# Antibody mutations against diphthamide biosynthesis protein 3

Target sequence: MAYILEDYDEVDIEQMEYSKGKGIFTYPCPCGDRFEISIEELLNGEEIATCPSCSLIIKVNYLPEDLDKYALIQEEISVQSIFGV

Starting antibody Fv: VH: EVQLQESGPSLVKPSQTLSLTCSVTGDSVTSGGWSWIRKFPGNKLEYMGYINYNGSTNYHPSLKSRISITRDTSKNQYYLQLNSVTTEDTATYYCASGNLSVWGAGTTVTVSS VL: DIVLTQSPATLSVTPGDSVSLSCRASQSVSMKLHWYQQKSHESPRLLIKYVSLRESGIPSRFSGSGSGTDFTLSINSVETEDFGMYFCQQSSLSPSTFGGGTKLEIK

A model of the two together, with the target as the first chain:
């Protein structure tokens, strides 16, 4: 228990998968789910990706410049999502 | 080391516009997200909104019709504008980094006739 | 909006006591729950981020636990400089919201 809360991995953003449809970056979690962080969270300076199924976290390493190409992709997806549920 | 400092009026009349400035030193205003938070009498904190890396904004829904957060990269500042204030807007206003790890000292604004 | 309910509203203790402060969310915030201290005449100070990660410079007597809707800030052996207000904050769903606070005061 204590190891998980005090000890977490760092992952470079280029090692993560980007989901165009959801606007999120993901990375495999040991629990079998995936860590998630959204492009909006990153644009606001967040760097911790969380797992929806467990309490594990990772730190995402990135530079502000790394987000520029994804900000364009995010704008595209927002238009497509207008009529989605 | 990043430092934030609020400036602006301490007294604003009802129906006027409250305008505050946050001066950022030790980092560029374009390298992160920046927030405005206020604390009402009685210790209630409200997250008012933020401006992120690319200049896009997100506002508390109850303030959306009256609030504007902008920035000036040449001055390394960002701003809060709150229109049509009432006595219910009396609060201490803080600027803060987007992840709320760094806060300004706060500025108390009273809305009164 | 996600409502964060902190309890107790006031906690009166003697230095050296160990205490737990509760924060409960009206719906799951996963691990996106953060804790702040605010002393009189000061701005809030981030203590714990993402439930359990201590911010740099925060003494090890502060720790956090929980997930989903039920969260705890623990202070092991309260020191005199620890008295003040403690707020939880969620960053899971916009708008981000704060709890009503717990006042930690000397008995």
């Amino acid at each position: 228990m204590a190891y998980i809360l005090e000890d977490y991995d760092e992952v470079d953003i280029e090692q993560m998968e980007y989901s165009k449809g959801k606007g999120i970056f993901t990375y495999p979690c040991p629990c079998g789910d995936r860590f998630e962080i959204s492009i909006e969270e990153l644009l606001n300076g967040e760097e911790i990706a969380t797992c929806p199924s467990c309490s594990l976290i990772i730190k995402v390493n990135y530079l502000p410049e790394d987000l520029d190409k994804y900000a364009l992709i995010q704008e595209e997806i927002s238009v497509q999502s207008i009529f989605g549920v | 080391e990043v430092q934030l400092q609020e400036s602006g009026p301490s007294l604003v009349k009802p129906s006027q516009t409250l305008s505050l400035t946050c001066s950022v030193t030790g980092d560029s205003v374009t390298s992160g997200g920046w927030s405005w938070i206020r604390k009402f009498p009685g210790n209630k904190l409200e997250y008012m909104g933020y401006i992120n890396y690319n200049g896009s904004t997100n506002y508390h829904p109850s303030l959306k019709s009256r609030i504007s957060i902008t920035r000036d990269t040449s001055k390394n500042q960002y701003y809060l504008q709150l229109n049509s204030v009432t006595t219910e807007d009396t609060a201490t206003y803080y600027c803060a980094s987007g992840n709320l790890s760094v806060w300004g000292a706060g500025t108390t604004v009273t809305v009164s006739s | 909006d996600i409502v964060l309910t902190q309890s107790p509203a006031t906690l009166s203790v003697t230095p050296g006591d160990s205490v737990s402060l509760s924060c409960r969310a009206s719906q799951s915030v996963s691990m996106k729950l953060h804790w702040y201290q605010q002393k009189s005449h000061e701005s809030p100070r981030l203590l714990i981020k993402y439930v359990s990660l201590r911010e740099s410079g925060i003494p090890s007597r502060f720790s956090g636990s929980g997930s989903g809707t039920d969260f705890t800030l623990s202070i092991n052996s309260v020191e005199t400089e620890d008295f003040g207000m403690y707020f939880c904050q969620q960053s899971s769903l916009s708008p981000s919201t704060f709890g009503g606070g717990t006042k930690l005061e000397i008995k």

The site on diphthamide biosynthesis protein 3 centres on helical residues E40 to N44 and the G45–E46 loop. The heavy chain faces L43, N44, P64 and L67, while the light chain faces Y8, E41, E46, I48, T50, S55 and I57.

H: and L: mark heavy- and light-chain residues, target residues have no prefix, and numbering is sequential along each chain. All structures and binding changes come from a model's assessment of each interface, not from measurement. Each mutant is built on and compared with the baseline, the best design so far.

## H:N99S

Problem: H:N99 in CDR-H3 grazes N44, G45 and E46. Will serine serve?

Solution: Predicted binding is reduced, and the model cannot place the mutant reliably. Serine may be too short to reach this loop.

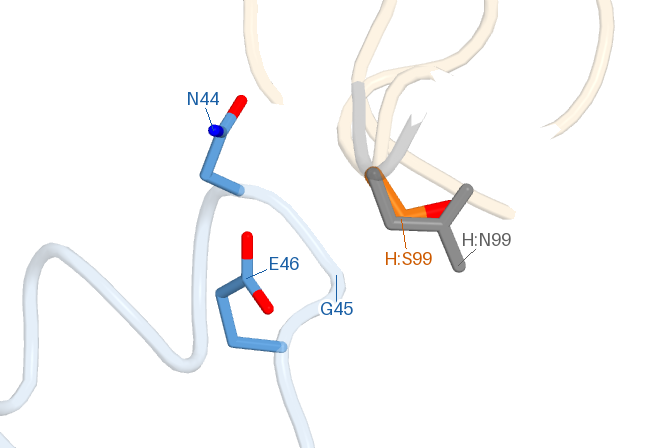
H:N99S beside N44, G45 and E46, with the old side chain gray, the new one orange and target residues blue. The close-ups each come from a single predicted structure, whose polar contacts are dashed; the text counts only contacts that most of the models share.

## L:Y50E and L:L53F

Problem: In CDR-L2, L:Y50 hydrogen-bonds to E46 and packs against I48 and T50, while L:L53 contacts Y8 and I57. What do glutamate and phenylalanine do here?

Solution: The mutant ranks lower, with an uncertain pose. Glutamate could repel E46 and phenylalanine could crowd its neighbours, but their effects cannot be separated.

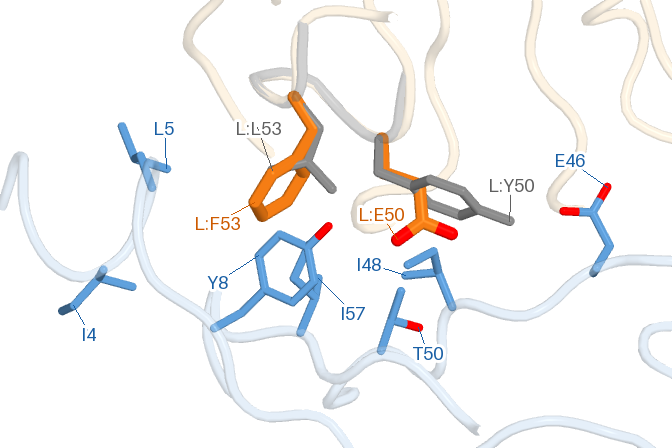
L:Y50E and L:L53F, overlaid on the baseline pose, near Y8, E46, I48 and I57.

## L:S30D

Problem: L:S30 in CDR-L1 brushes T50 and C51. How does aspartate fare?

Solution: The predicted effect is negative, and no dependable pose emerges. Added negative charge may suit this acidic target poorly, though such faint contacts explain little.

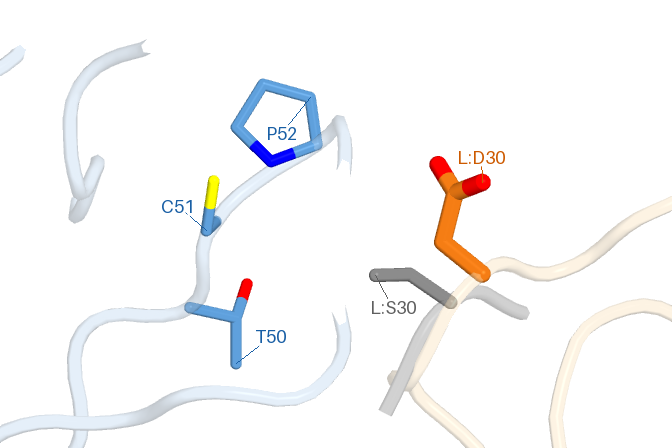
L:S30D near T50, C51 and P52.

## H:N52R and L:L53I

Problem: H:N52 in CDR-H2 rests against L43, and L:L53 against Y8 and I57. What follows from arginine and isoleucine, respectively?

Solution: Predicted affinity is lower, and the binding geometry is unresolved. Either arginine's length or isoleucine's branching near the backbone might spoil the fit.

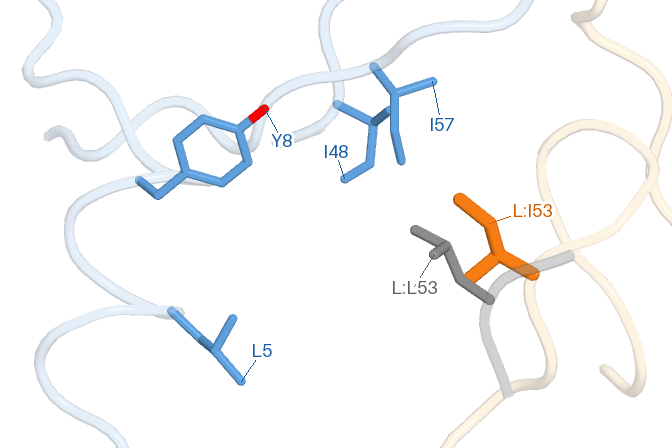
L:L53I among L5, Y8, I48 and I57.

## L:Y50K

Problem: Can lysine replace L:Y50, with its hydrogen bond to E46 and packing on I48 and T50?

Solution: This mutant ranks lower and has no trustworthy pose. Lysine could pair with E46, but it lacks the flat ring that probably suits this strand surface.

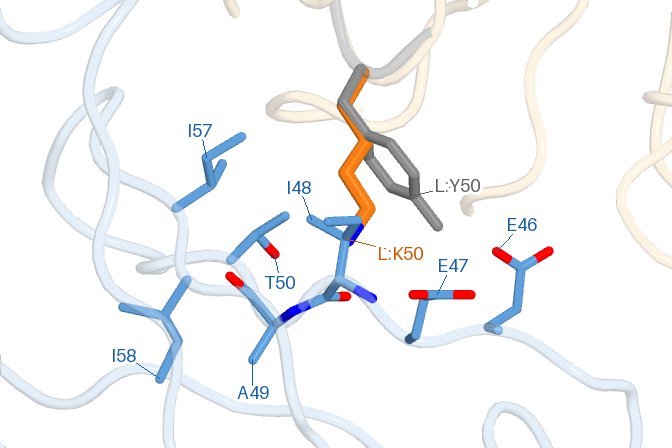
L:Y50K, overlaid on the baseline pose, near E46, I48 and T50.

## H:N52R and L:S96T

Problem: H:N52 contacts L43, while L:S96 in CDR-L3 has no consistent target partner. What do arginine and threonine change?

Solution: Predicted binding is reduced, with the pose in doubt. Arginine is common to both H:N52R mutants, which makes it a suspect, but it is not tested alone.

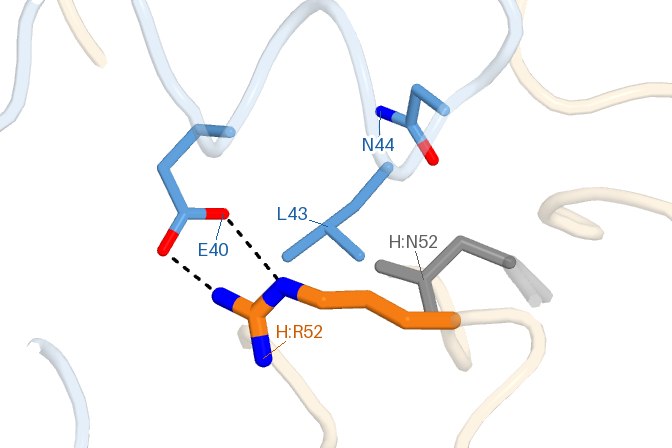
H:N52R beside E40, L43 and N44.

## H:Y53M

Problem: H:Y53 in CDR-H2 lies on the hydrophobic patch of L43, P64 and L67. How does methionine compare?

Solution: Predicted binding is greatly improved, and this mutant becomes the baseline. H:M53 keeps those contacts and adds a backbone-to-backbone hydrogen bond with L43. Its slimmer, flexible side chain probably lets the loop settle closer.

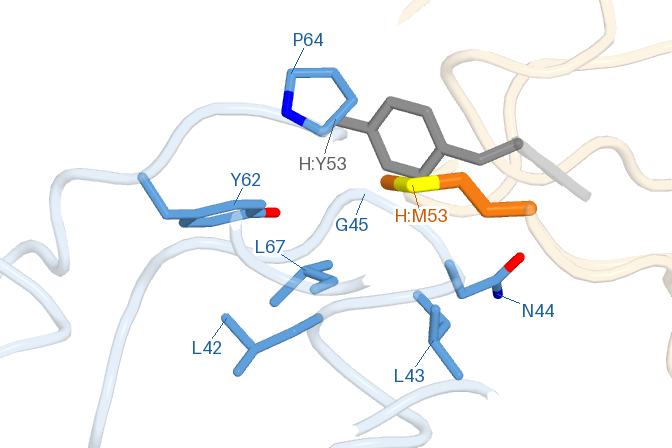
H:Y53M with L43, P64 and L67.

## H:G98H

Problem: The backbone of H:G98 in CDR-H3 hydrogen-bonds to N44. What happens with histidine?

Solution: The predicted effect is negative. The pose shifts, and H:H98 packs on N44 without that bond. H:G33 gains a backbone bond with N44, but H:Y50 loses its packing on E40 and H:N99 its bond to the G45 backbone. The ring seems to displace the loop.

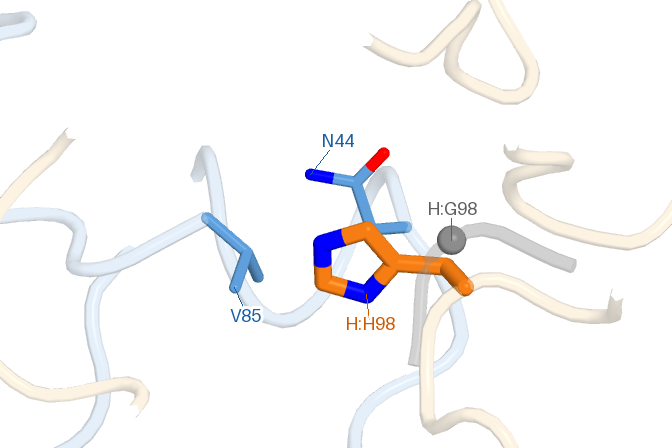
H:G98H with N44 and V85.

## H:G98N

Problem: What if the smaller asparagine replaces H:G98, whose backbone bonds to N44?

Solution: Predicted affinity is much lower. H:N98 holds no lasting contact, and the bond from H:N99 to G45 disappears again. Size alone cannot explain this, so the loop may need glycine's backbone freedom.

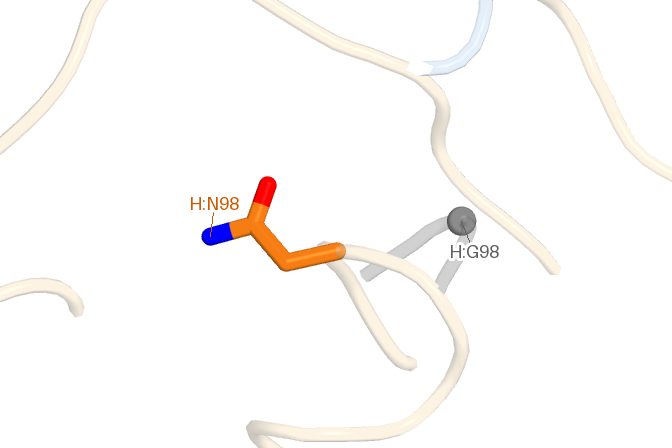
H:G98N, with the baseline overlaid on the new pose and no target residue close enough to draw.

## H:G32D and H:N54L

Problem: H:G32 in CDR-H1 skims L43, and H:N54 in CDR-H2 packs on A71. What do aspartate and leucine bring?

Solution: The mutant ranks higher, so both mutations join the baseline. H:D32 lightly touches L43, N44 and G45, while H:L54 packs on both L43 and A71. Extra hydrophobic burial is a plausible cause, though neither mutation is isolated.

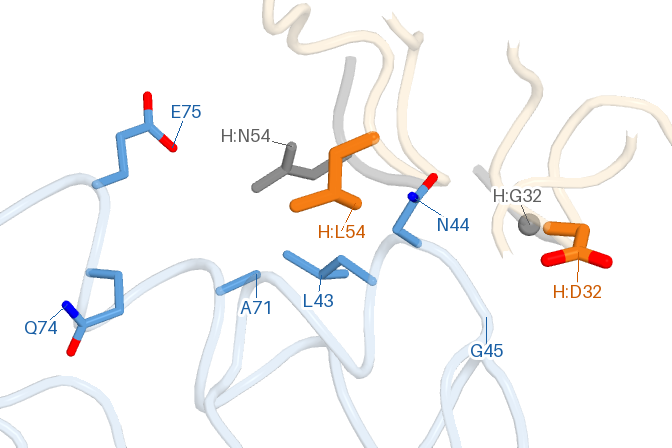
H:G32D and H:N54L near L43, N44, G45 and A71.

## H:G33S

Problem: H:G33 in CDR-H1 makes glancing contact with L43, N44 and G45. What is the effect of serine?

Solution: Predicted binding is sharply reduced. H:S33 packs against N44 and hydrogen-bonds to it, but H:M53 loses both its L43 backbone bond and its P64 contact, and H:G98 loses its bond to N44. One new bond apparently comes at the cost of the surrounding fit.

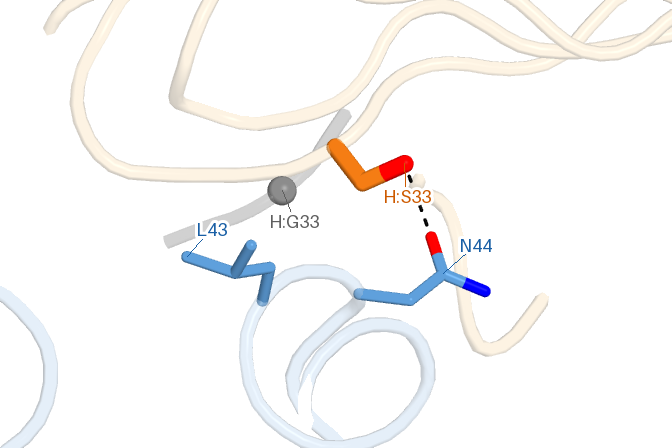
H:G33S beside L43 and N44.

## H:G33F

Problem: How does phenylalanine do in place of H:G33, which just reaches L43, N44 and G45?

Solution: It ranks far lower, and the model finds no convincing placement. There is probably no room for a ring.

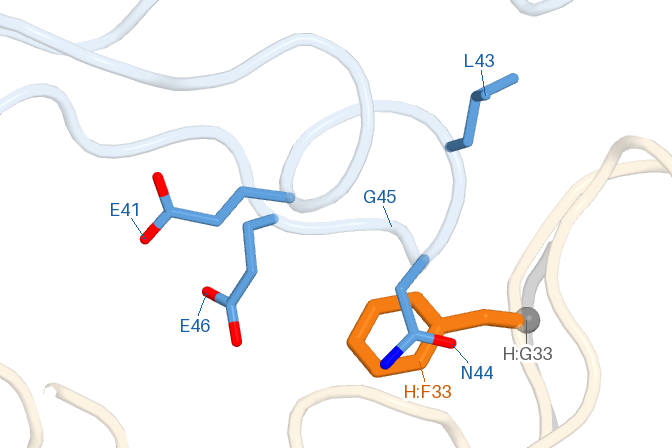
H:G33F, overlaid on the baseline pose, near L43, N44 and G45.

## H:S31G and H:G98H

Problem: H:S31 in CDR-H1 brushes P64, and H:G98 bonds to N44. What do glycine and histidine do together?

Solution: The predicted effect is strongly negative. H:G31 has no stable contact, and H:H98 again trades the backbone bond for packing on N44. Histidine likely contributes, given its earlier result, but glycine's share is unknown.

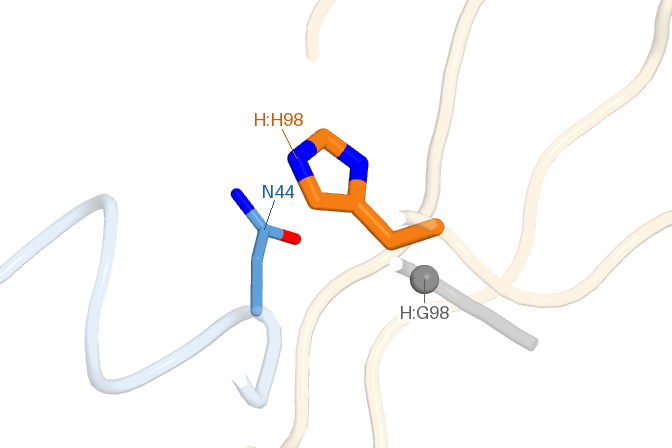
H:G98H beside N44.

## H:S31N

Problem: H:S31 only just meets P64. What does asparagine do there?

Solution: Predicted binding is essentially unchanged, and the baseline keeps serine. H:N31 packs on P64, but a polar amide may gain little from touching proline.

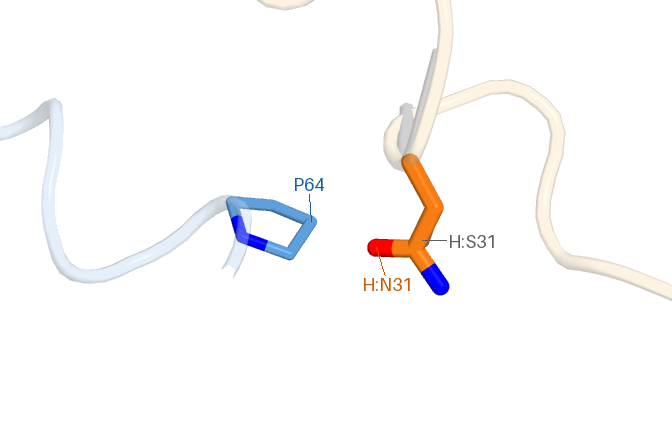
H:S31N beside P64.

## H:G33A

Problem: Alanine adds just a methyl group to H:G33, next to L43, N44 and G45. What is the result?

Solution: Predicted affinity is far lower, although H:A33 packs on N44. Together with serine and phenylalanine, this suggests that close approach here requires glycine.

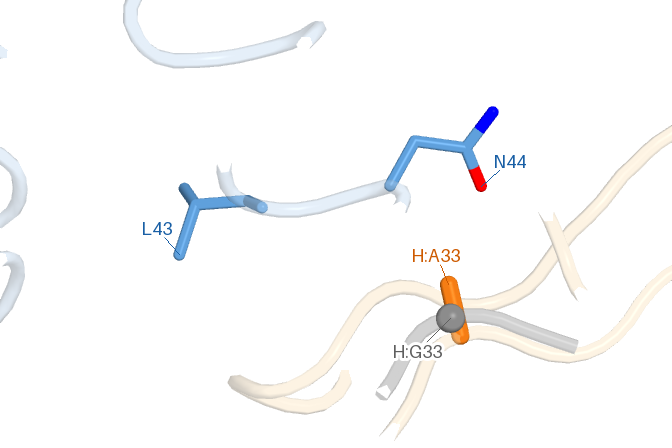
H:G33A beside L43 and N44.

## H:G98Y and L:Y50L

Problem: H:G98 bonds to N44, while L:Y50 bonds to E46 and covers I48 and T50. What comes of tyrosine and leucine, respectively?

Solution: The mutant ranks lower. H:Y98 packs on N44 and E46, and L:L50 on I48 and T50, but both original hydrogen bonds vanish. H:G33 gains a backbone bond with N44, while H:M53 leaves P64, H:L54 leaves A71 and L:L53 leaves Y8. Either mutation could be responsible.

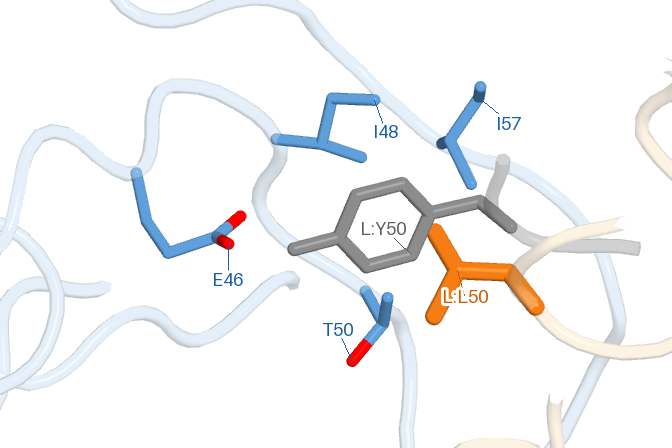
L:Y50L with E46, I48, T50 and I57.

## What the target wants

The best design carries H:G32D, H:Y53M and H:N54L. It ranks far higher than the start, and its interface is confidently predicted.

Final sequence: VH: EVQLQESGPSLVKPSQTLSLTCSVTGDSVTSDGWSWIRKFPGNKLEYMGYINMLGSTNYHPSLKSRISITRDTSKNQYYLQLNSVTTEDTATYYCASGNLSVWGAGTTVTVSS VL: DIVLTQSPATLSVTPGDSVSLSCRASQSVSMKLHWYQQKSHESPRLLIKYVSLRESGIPSRFSGSGSGTDFTLSINSVETEDFGMYFCQQSSLSPSTFGGGTKLEIK

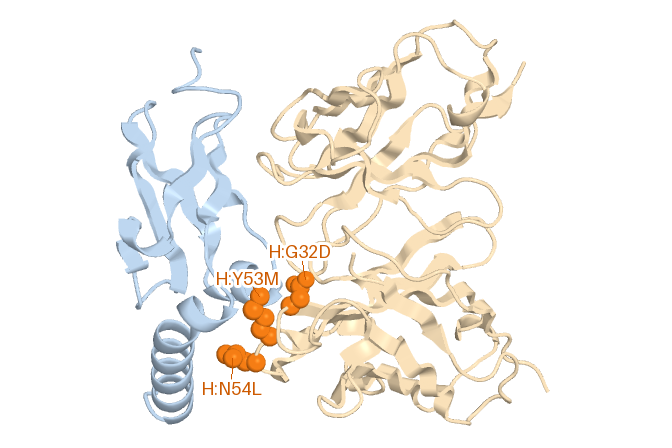
The final complex, with the target pale blue, the antibody pale orange and mutated side chains as orange spheres.

The predictions favor flexible, nonpolar coverage of L43, P64, L67 and A71. H:M53 gives the clearest gain, and H:L54 extends that coverage in a design that also carries H:D32. Around N44, they favor glycine at H:33 and H:98, where every replacement tried ranks lower even when it makes new contacts.

They also favor keeping H:N99 near G45 and a ring with a hydrogen-bond donor at L:50, for I48, T50 and E46. The modelled interface further rests on H:Y50 and H:N52 bonding to E40, L:K32 forming a salt bridge with E41, L:M31 packing on S55, and L:L53 covering Y8 and I57.

The predictions argue against side chains at the two glycines, lysine at L:50 and aspartate at L:30. Less certainly, since they appear only in double mutants, they disfavor arginine at H:52 and the other replacements tried at L:50 and L:53.